# Designing a nanobody against an HPt domain-containing protein

Target, an HPt domain-containing protein from Cyclobacteriaceae: MFKYLDREKIFHFFEEEEMVSEMLGLILATNIRELKNLKSIYDSGDYERLRKTCHKSKPTMLYLGSTYLRDELEQVERNIPEKFEDLYPPFLDKIAELEAEIGDFLREISNE

Starting nanobody, numbered sequentially along the chain: DVQLVESGGGLVQPGGSLRLSCAASGRTFSTSSMGWFRQAPGKAREFVVAINWRGRTKDAVSLEGRFTISRDNAKNTVYLQINSLRPEDTAVYYCASTEFPPGVRAEGEELYAYWGQGTLVTVSS

This is the structural model for those sequences.
Amino acid sequence: MFKYLDREKIFHFFEEEEMVSEMLGLILATNIRELKNLKSIYDSGDYERLRKTCHKSKPTMLYLGSTYLRDELEQVERNIPEKFEDLYPPFLDKIAELEAEIGDFLREISNE
Amino acid sequence: DVQLVESGGGLVQPGGSLRLSCAASGRTFSTSSMGWFRQAPGKAREFVVAINWRGRTKDAVSLEGRFTISRDNAKNTVYLQINSLRPEDTAVYYCASTEFPPGVRAEGEELYAYWGQGTLVTVSS
Repeated sequence: MFKYLDREKIFHFFEEEEMVSEMLGLILATNIRELKNLKSIYDSGDYERLRKTCHKSKPTMLYLGSTYLRDELEQVERNIPEKFEDLYPPFLDKIAELEAEIGDFLREISNE
Repeated sequence: DVQLVESGGGLVQPGGSLRLSCAASGRTFSTSSMGWFRQAPGKAREFVVAINWRGRTKDAVSLEGRFTISRDNAKNTVYLQINSLRPEDTAVYYCASTEFPPGVRAEGEELYAYWGQGTLVTVSS
């Protein structure tokens, strides 16, 4: 049972099992990796890049079936730079949980 | 990552036709879904049409089939053909793109990662 992922939504958006597997792999290698690196962007002072990185990842949360994480990410985005350091650490913990769930899901569809 | 630039807007008479273009730059065009949205003065932005990466389309039912989307993957361009223009079609028209290819034609603006700055279409009354 997943806390963040929604199997029905994922298959609704990506349809076939092979497509699902490929896209989840890309999400891990791109969006998830980028979201785990937001603090580095924040520390560099490039707040426009930080906002854009948050913004482009919000639809991905919807494809995964997590309106909750999409809304959390929106709160992080809307509060750059003033509240980023307060909001980001708990969000990052949830992203780590999501990453683990994606890994578990990929193993499930591999194993039948 | 992806930039979208709309063009082709302008002043047209009721009953006329217009073709808008959206030039995309970046790596995701051929594997993305593309959409057109519009925003009339003082109104929320609304869905017009979308096309998925396989060329399947969906339009807003209220627009009665007057809006046709097409894509040219070789030119990284989507088009919006607007026929039988009415004064209520006056709006800024926005092109939008997804980052990953959903299999469905995405109607909700929240499903699109990249947006152009828009092109104005004015239909004289």

All structures and outcomes here are computed predictions, untested by experiment.

## T98V/Y112F/Y114Q

As a result of these CDR3 mutations, predicted affinity decreased. Val98 packed against target Pro59 and Tyr63, where threonine had only grazed Tyr63, while binder positions 112 and 114 stayed peripheral. The binder's Phe100, however, lost target Phe14 and Tyr63 while gaining Thr30, which may have offset the new packing. The starting sequence remained the working design.

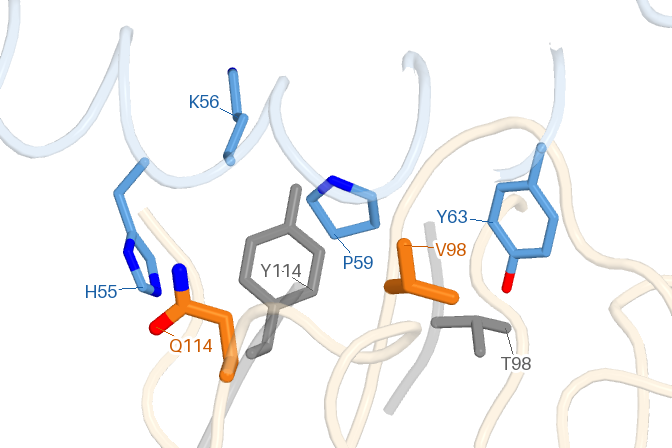
T98V and Y114Q near target His55, Lys56, Pro59 and Tyr63, with old side chains gray, new ones orange and target residues blue. The close-ups each come from a single predicted structure, whose polar contacts are dashed; the text follows the consensus of the predictions, so the two can differ.

## P101E/P102A/G103P

The computed verdict on this CDR3 candidate was reduced binding. Glu101 only brushed target Met23, against which proline had packed, and Ala102 packed on target Tyr63 instead of Phe13. Pro103 lost glycine's backbone hydrogen bond to target Phe13, plausibly because proline has no amide hydrogen to donate. The working design stood.

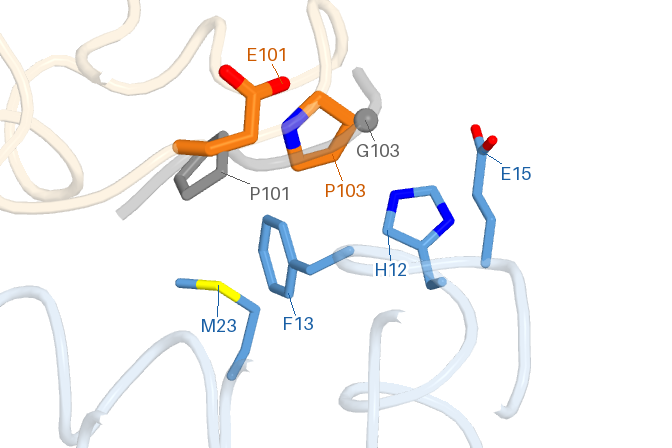
P101E and G103P beside target His12, Phe13, Glu15 and Met23.

## A106V

With A106V in CDR3, affinity was predicted to rise. Alanine had made no steady contact, and valine barely reached target Tyr63. Elsewhere, target Glu15 gained a salt bridge from binder Arg56 and a backbone hydrogen bond from binder Val104, although binder Phe100 lost some packing. The benefit may have been indirect, with the branched side chain settling the loop. A106V entered the working design.

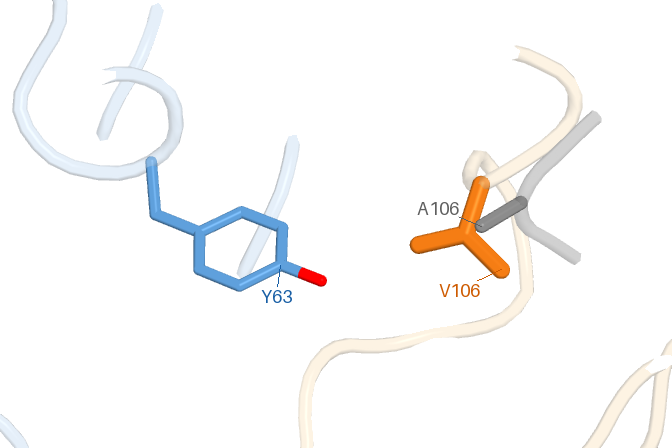
A106V beside target Tyr63.

## E99I

As a result of E99I in CDR3, modelled affinity fell sharply. Glutamate had lain loosely against target Asn31 and Lys56, whereas isoleucine packed on Lys56. The added packing probably could not replace a negative charge near that lysine. Glu99 was retained.

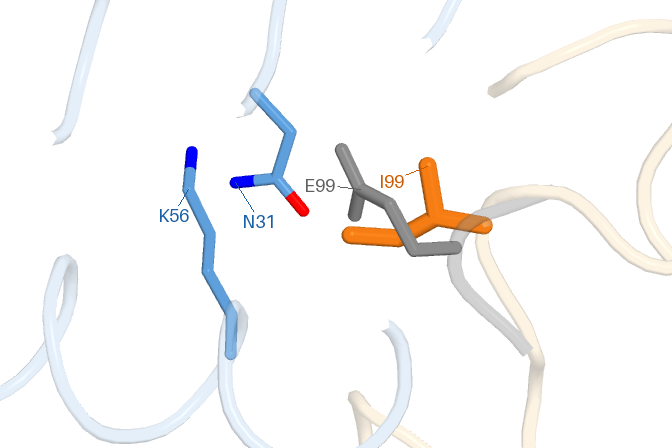
E99I near target Asn31 and Lys56.

## W53I/L111F/Y114H

The verdict on this candidate was much weaker predicted binding. In CDR2, Ile53 kept little of tryptophan's packing against target Met19. In CDR3, Phe111 preserved leucine's contacts with target Phe13, Leu62 and Tyr63, and His114 moved against target Lys56. Losing the broad indole ring was one plausible cost, though no mutation was isolated. All three were dropped.

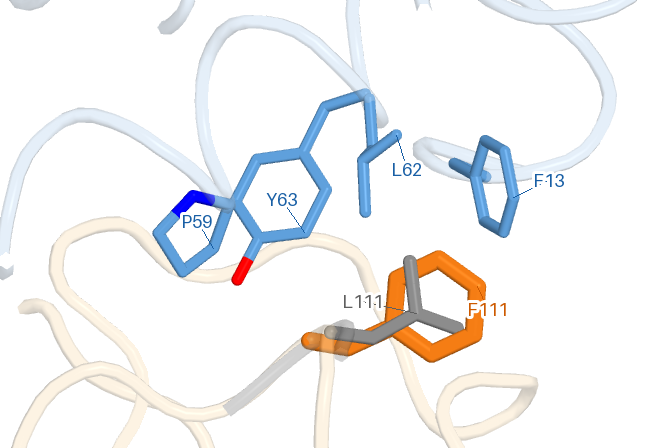
L111F among target Phe13, Pro59, Leu62 and Tyr63.

## G103K/L111F/Y114W

Carrying these CDR3 mutations, the binder was expected to bind far more weakly. Lys103 kept the backbone bond to target Phe13 and packed on Glu15, Phe111 again preserved leucine's contacts, and Trp114 leaned on target Lys56. Meanwhile, binder Arg56 lost its salt bridge to target Glu15, and binder Phe100 lost Asn31 while regaining Met23. The bulkier residues may have displaced their neighbours, and none was kept.

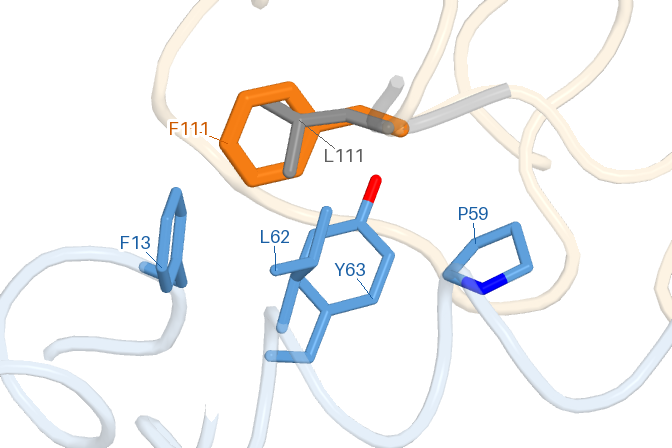
L111F against target Phe13, Pro59, Leu62 and Tyr63.

## G103Y/E110D/L111V

These CDR3 mutations caused a large drop in predicted affinity. Tyr103 retained the backbone bond to target Phe13, and Asp110 still packed on target Leu62. Val111 held on to target Tyr63 but lost Phe13 and Leu62, suggesting that valine was too short to span this hydrophobic patch. Hydrogen bonds to target His12 and Glu15 also disappeared. The working design was unchanged.

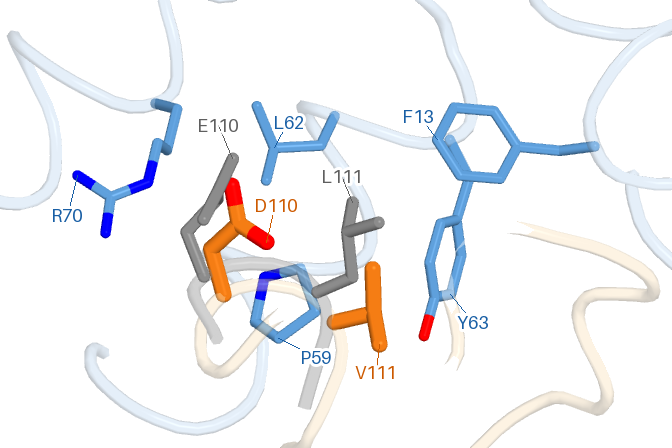
L111V and E110D near target Phe13, Pro59, Leu62, Tyr63 and Arg70.

## A113E

For A113E in CDR3, the computed verdict was greatly reduced binding. Alanine had sat lightly against target His55, Lys56 and Pro59; with glutamate, the binder could not be placed reliably. Although a nearby lysine might seem to invite an acid, there was probably too little room for a long side chain. Ala113 stayed.

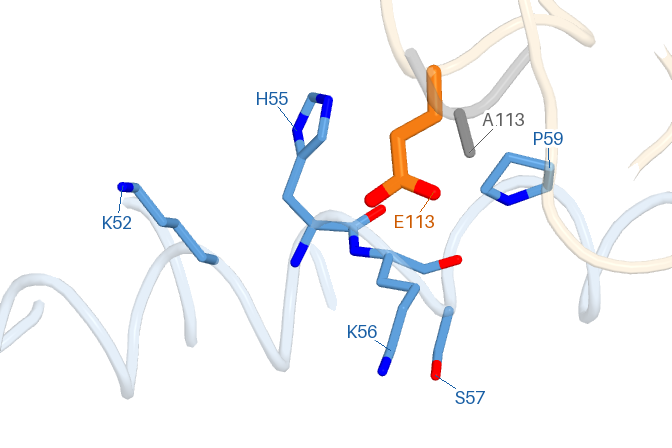
A113E near target Lys52, His55, Lys56 and Pro59.

## P101S/E107F/G108S

Once the binder carried these CDR3 mutations, its predicted affinity rose. Ser101 lightly touched target Phe14, Met19 and Met23, where proline had packed on Met23. Positions 107 and 108 made no steady target contact before or after, and binder contacts with target Glu15 and Glu16 were lost. The contacts did not explain the gain, which may have reflected loop conformation. All three mutations joined A106V in the working design.

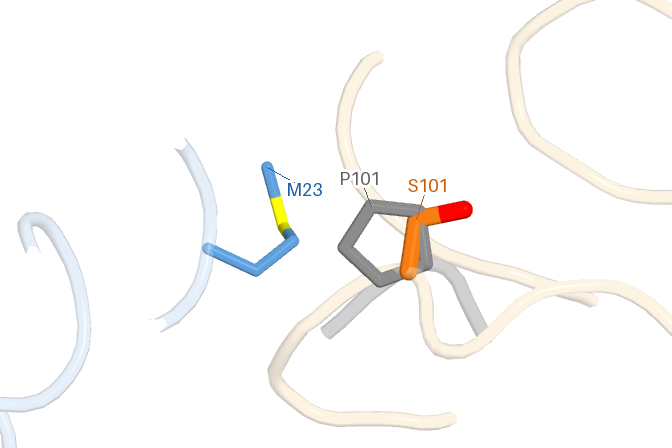
P101S beside target Met23.

## F100K

As a result of F100K in CDR3, computed affinity decreased steeply. Phenylalanine had nestled against target Leu26, Ile27, Asn31 and Thr60, but lysine left no dependable binding pose. This single mutation suggested that the ring was an anchor, on a largely nonpolar surface ill suited to a flexible, charged side chain. Phe100 was retained.

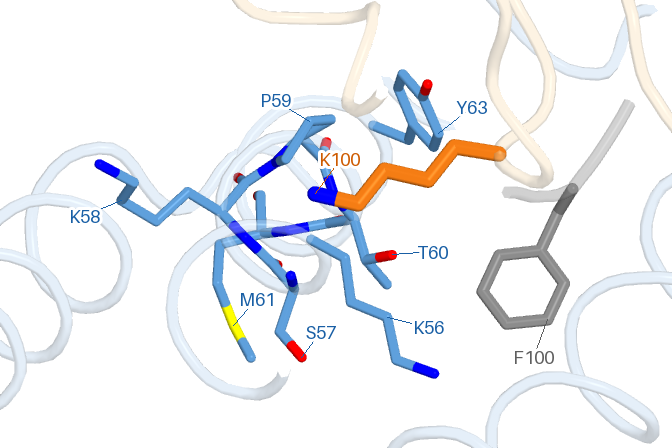
F100K laid onto the working design's pose, near target Lys56, Pro59, Thr60 and Tyr63.

## T98A/L111D/A113R

The predicted verdict on this CDR3 candidate was far poorer binding. Thr98 had only skimmed target Tyr63, but Leu111 had covered Phe13, Leu62 and Tyr63, and Ala113 had packed on Lys56. No trustworthy complex emerged. Aspartate would put charge on a hydrophobic patch, and arginine would crowd a like-charged lysine; either could have been responsible. The candidate was discarded.

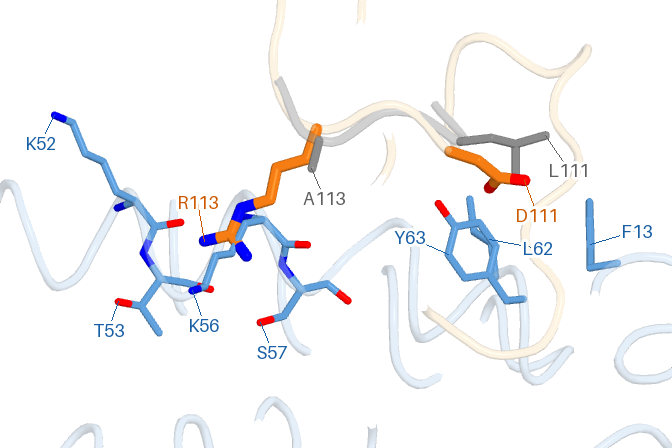
L111D and A113R laid onto the working design's pose, near target Phe13, Lys56, Leu62 and Tyr63.

## F100T/G103Q/L111R

With these CDR3 mutations, affinity was predicted to fall a long way, and the binder's placement became uncertain. Gly103 had been in light contact with target Phe13. The likelier costs were threonine removing the ring that faced target Leu26 and Ile27, and arginine bringing charge to target Phe13, Leu62 and Tyr63. The working design stood.

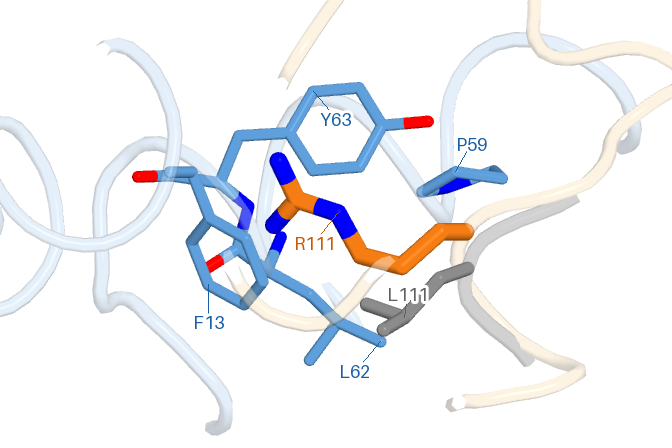
L111R laid onto the working design's pose, among target Phe13, Pro59, Leu62 and Tyr63.

## T31D/R56S

As a result of T31D in CDR1 and R56S in CDR2, predicted affinity increased. Binder Arg56 had by now only a faint contact with target Glu15, serine had none that lasted, and binder position 31 made no steady contact in either form. Both mutations made the binder more negative, but the contacts offered no clear explanation. The pair was carried into the working design.

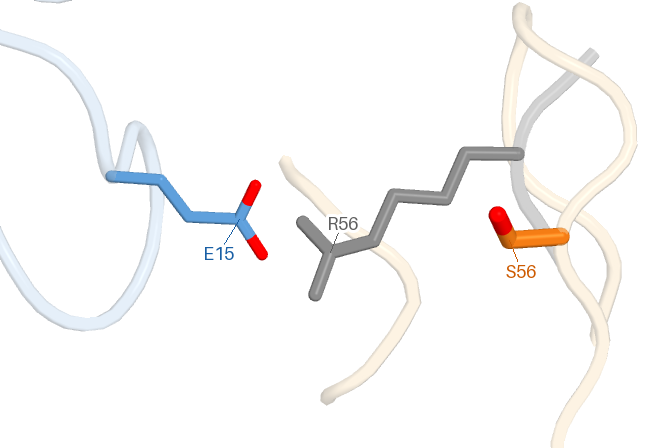
R56S near target Glu15.

## R54Y/R105E

The modelled verdict on this pair was greatly weakened binding. In CDR2, Arg54 had formed a salt bridge with target Glu16. In CDR3, Arg105 had bridged to target Glu15 while packing against and hydrogen bonding to His12. Neither replacement held a steady contact, and the binder shifted, losing its packing on target Met19 and Leu26. This acidic target loop appeared to favor positive partners, so Glu105 may have been repelled. Both arginines stayed.

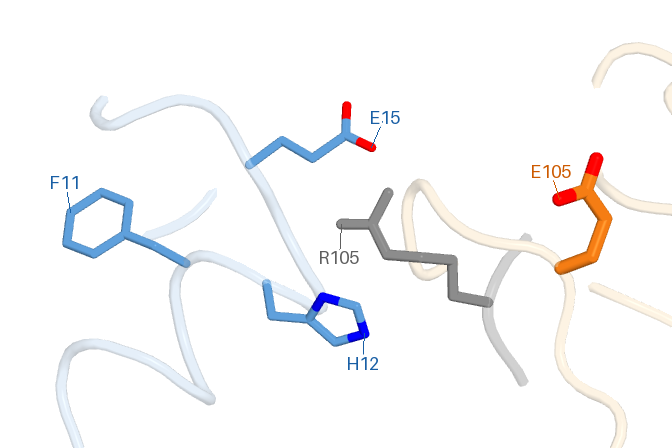
R105E near target Phe11, His12 and Glu15.

## F100S/V104F/Y112F

Given these CDR3 mutations, the binder's expected affinity fell heavily, and no reliable pose was found. Val104 and Tyr112 had only grazed target Glu15 and Pro59, respectively, whereas Phe100 had contacted target Leu26, Ile27, Asn31 and Thr60. Replacing that ring with a small, polar serine was the likeliest cause, though it was not isolated. The candidate was set aside.

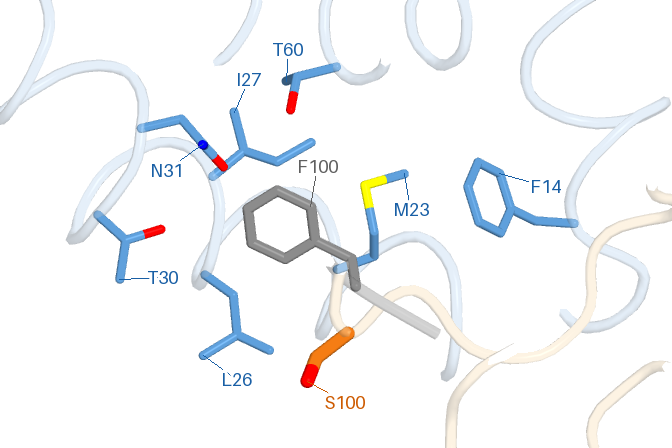
F100S near target Leu26, Ile27, Asn31 and Thr60.

## R54Y/F100H/Y112M

These mutations lowered predicted affinity greatly. In CDR3, His100 still packed on target Leu26 and Ile27, exchanged Thr60 for Tyr63 and hydrogen bonded to Asn31, while Met112 stayed peripheral. In CDR2, Tyr54 gave up the salt bridge to target Glu16 and packed on Met19, which binder Trp53 lost. A ring at position 100 may have preserved a pose, but its greater polarity and the missing salt bridge were both plausible costs. None of the mutations was kept.

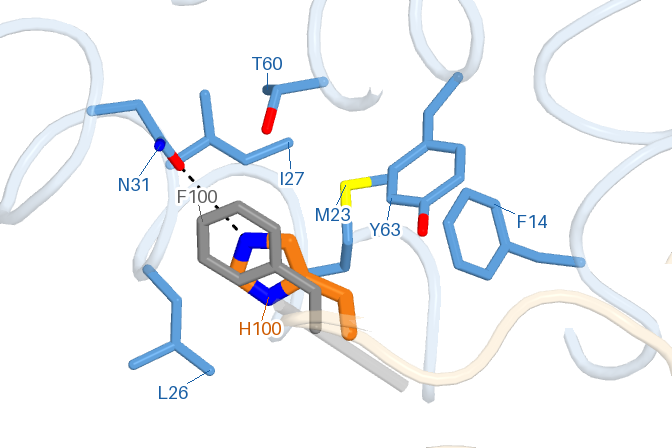
F100H among target Leu26, Ile27, Asn31, Thr60 and Tyr63.

## The final design

The best design carried T31D/R56S/P101S/A106V/E107F/G108S. It was predicted to bind far better than the starting nanobody, with a confidently modelled interface.

Final sequence: DVQLVESGGGLVQPGGSLRLSCAASGRTFSDSSMGWFRQAPGKAREFVVAINWRGSTKDAVSLEGRFTISRDNAKNTVYLQINSLRPEDTAVYYCASTEFSPGVRVFSEELYAYWGQGTLVTVSS

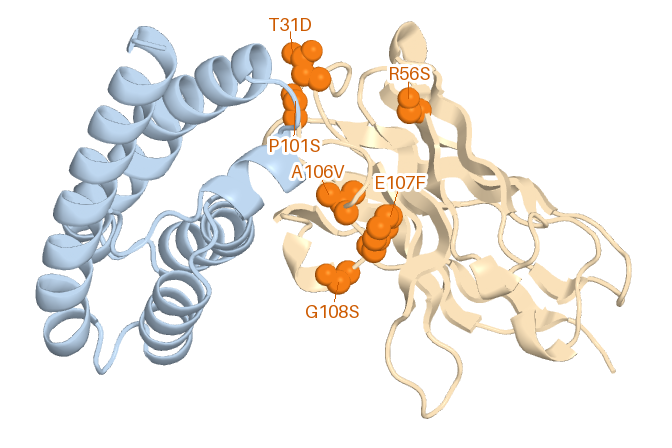
The final complex, with the target pale blue, the binder pale orange and side chains that differ from the start as orange spheres.

## What this target wants from a binder

The predictions favored two hydrophobic anchors in CDR3: phenylalanine at 100 against target Leu26, Ile27, Asn31 and Thr60, and leucine at 111 across target Phe13, Leu62 and Tyr63. Every candidate that replaced either fared much worse, although only F100K was tested alone. Supporting packing came from binder Trp53 on target Met19, Pro102 on Phe13, Phe14 and Tyr63, and Glu110 on Leu62, while binder Gly103 bonded to the backbone of target Phe13.

Around this core, the predictions favored complementary charges: binder Arg54 and Arg105 facing target Glu16 and Glu15, and binder Glu99 and Asp1 facing target Lys56 and Lys52. They disfavored removing the charges at 54, 99 and 105, putting polar or charged residues at the anchors, and replacing the small Ala113 with a long, charged side chain. The predicted gains came from candidates that left these residues intact and mostly changed positions with little direct target contact.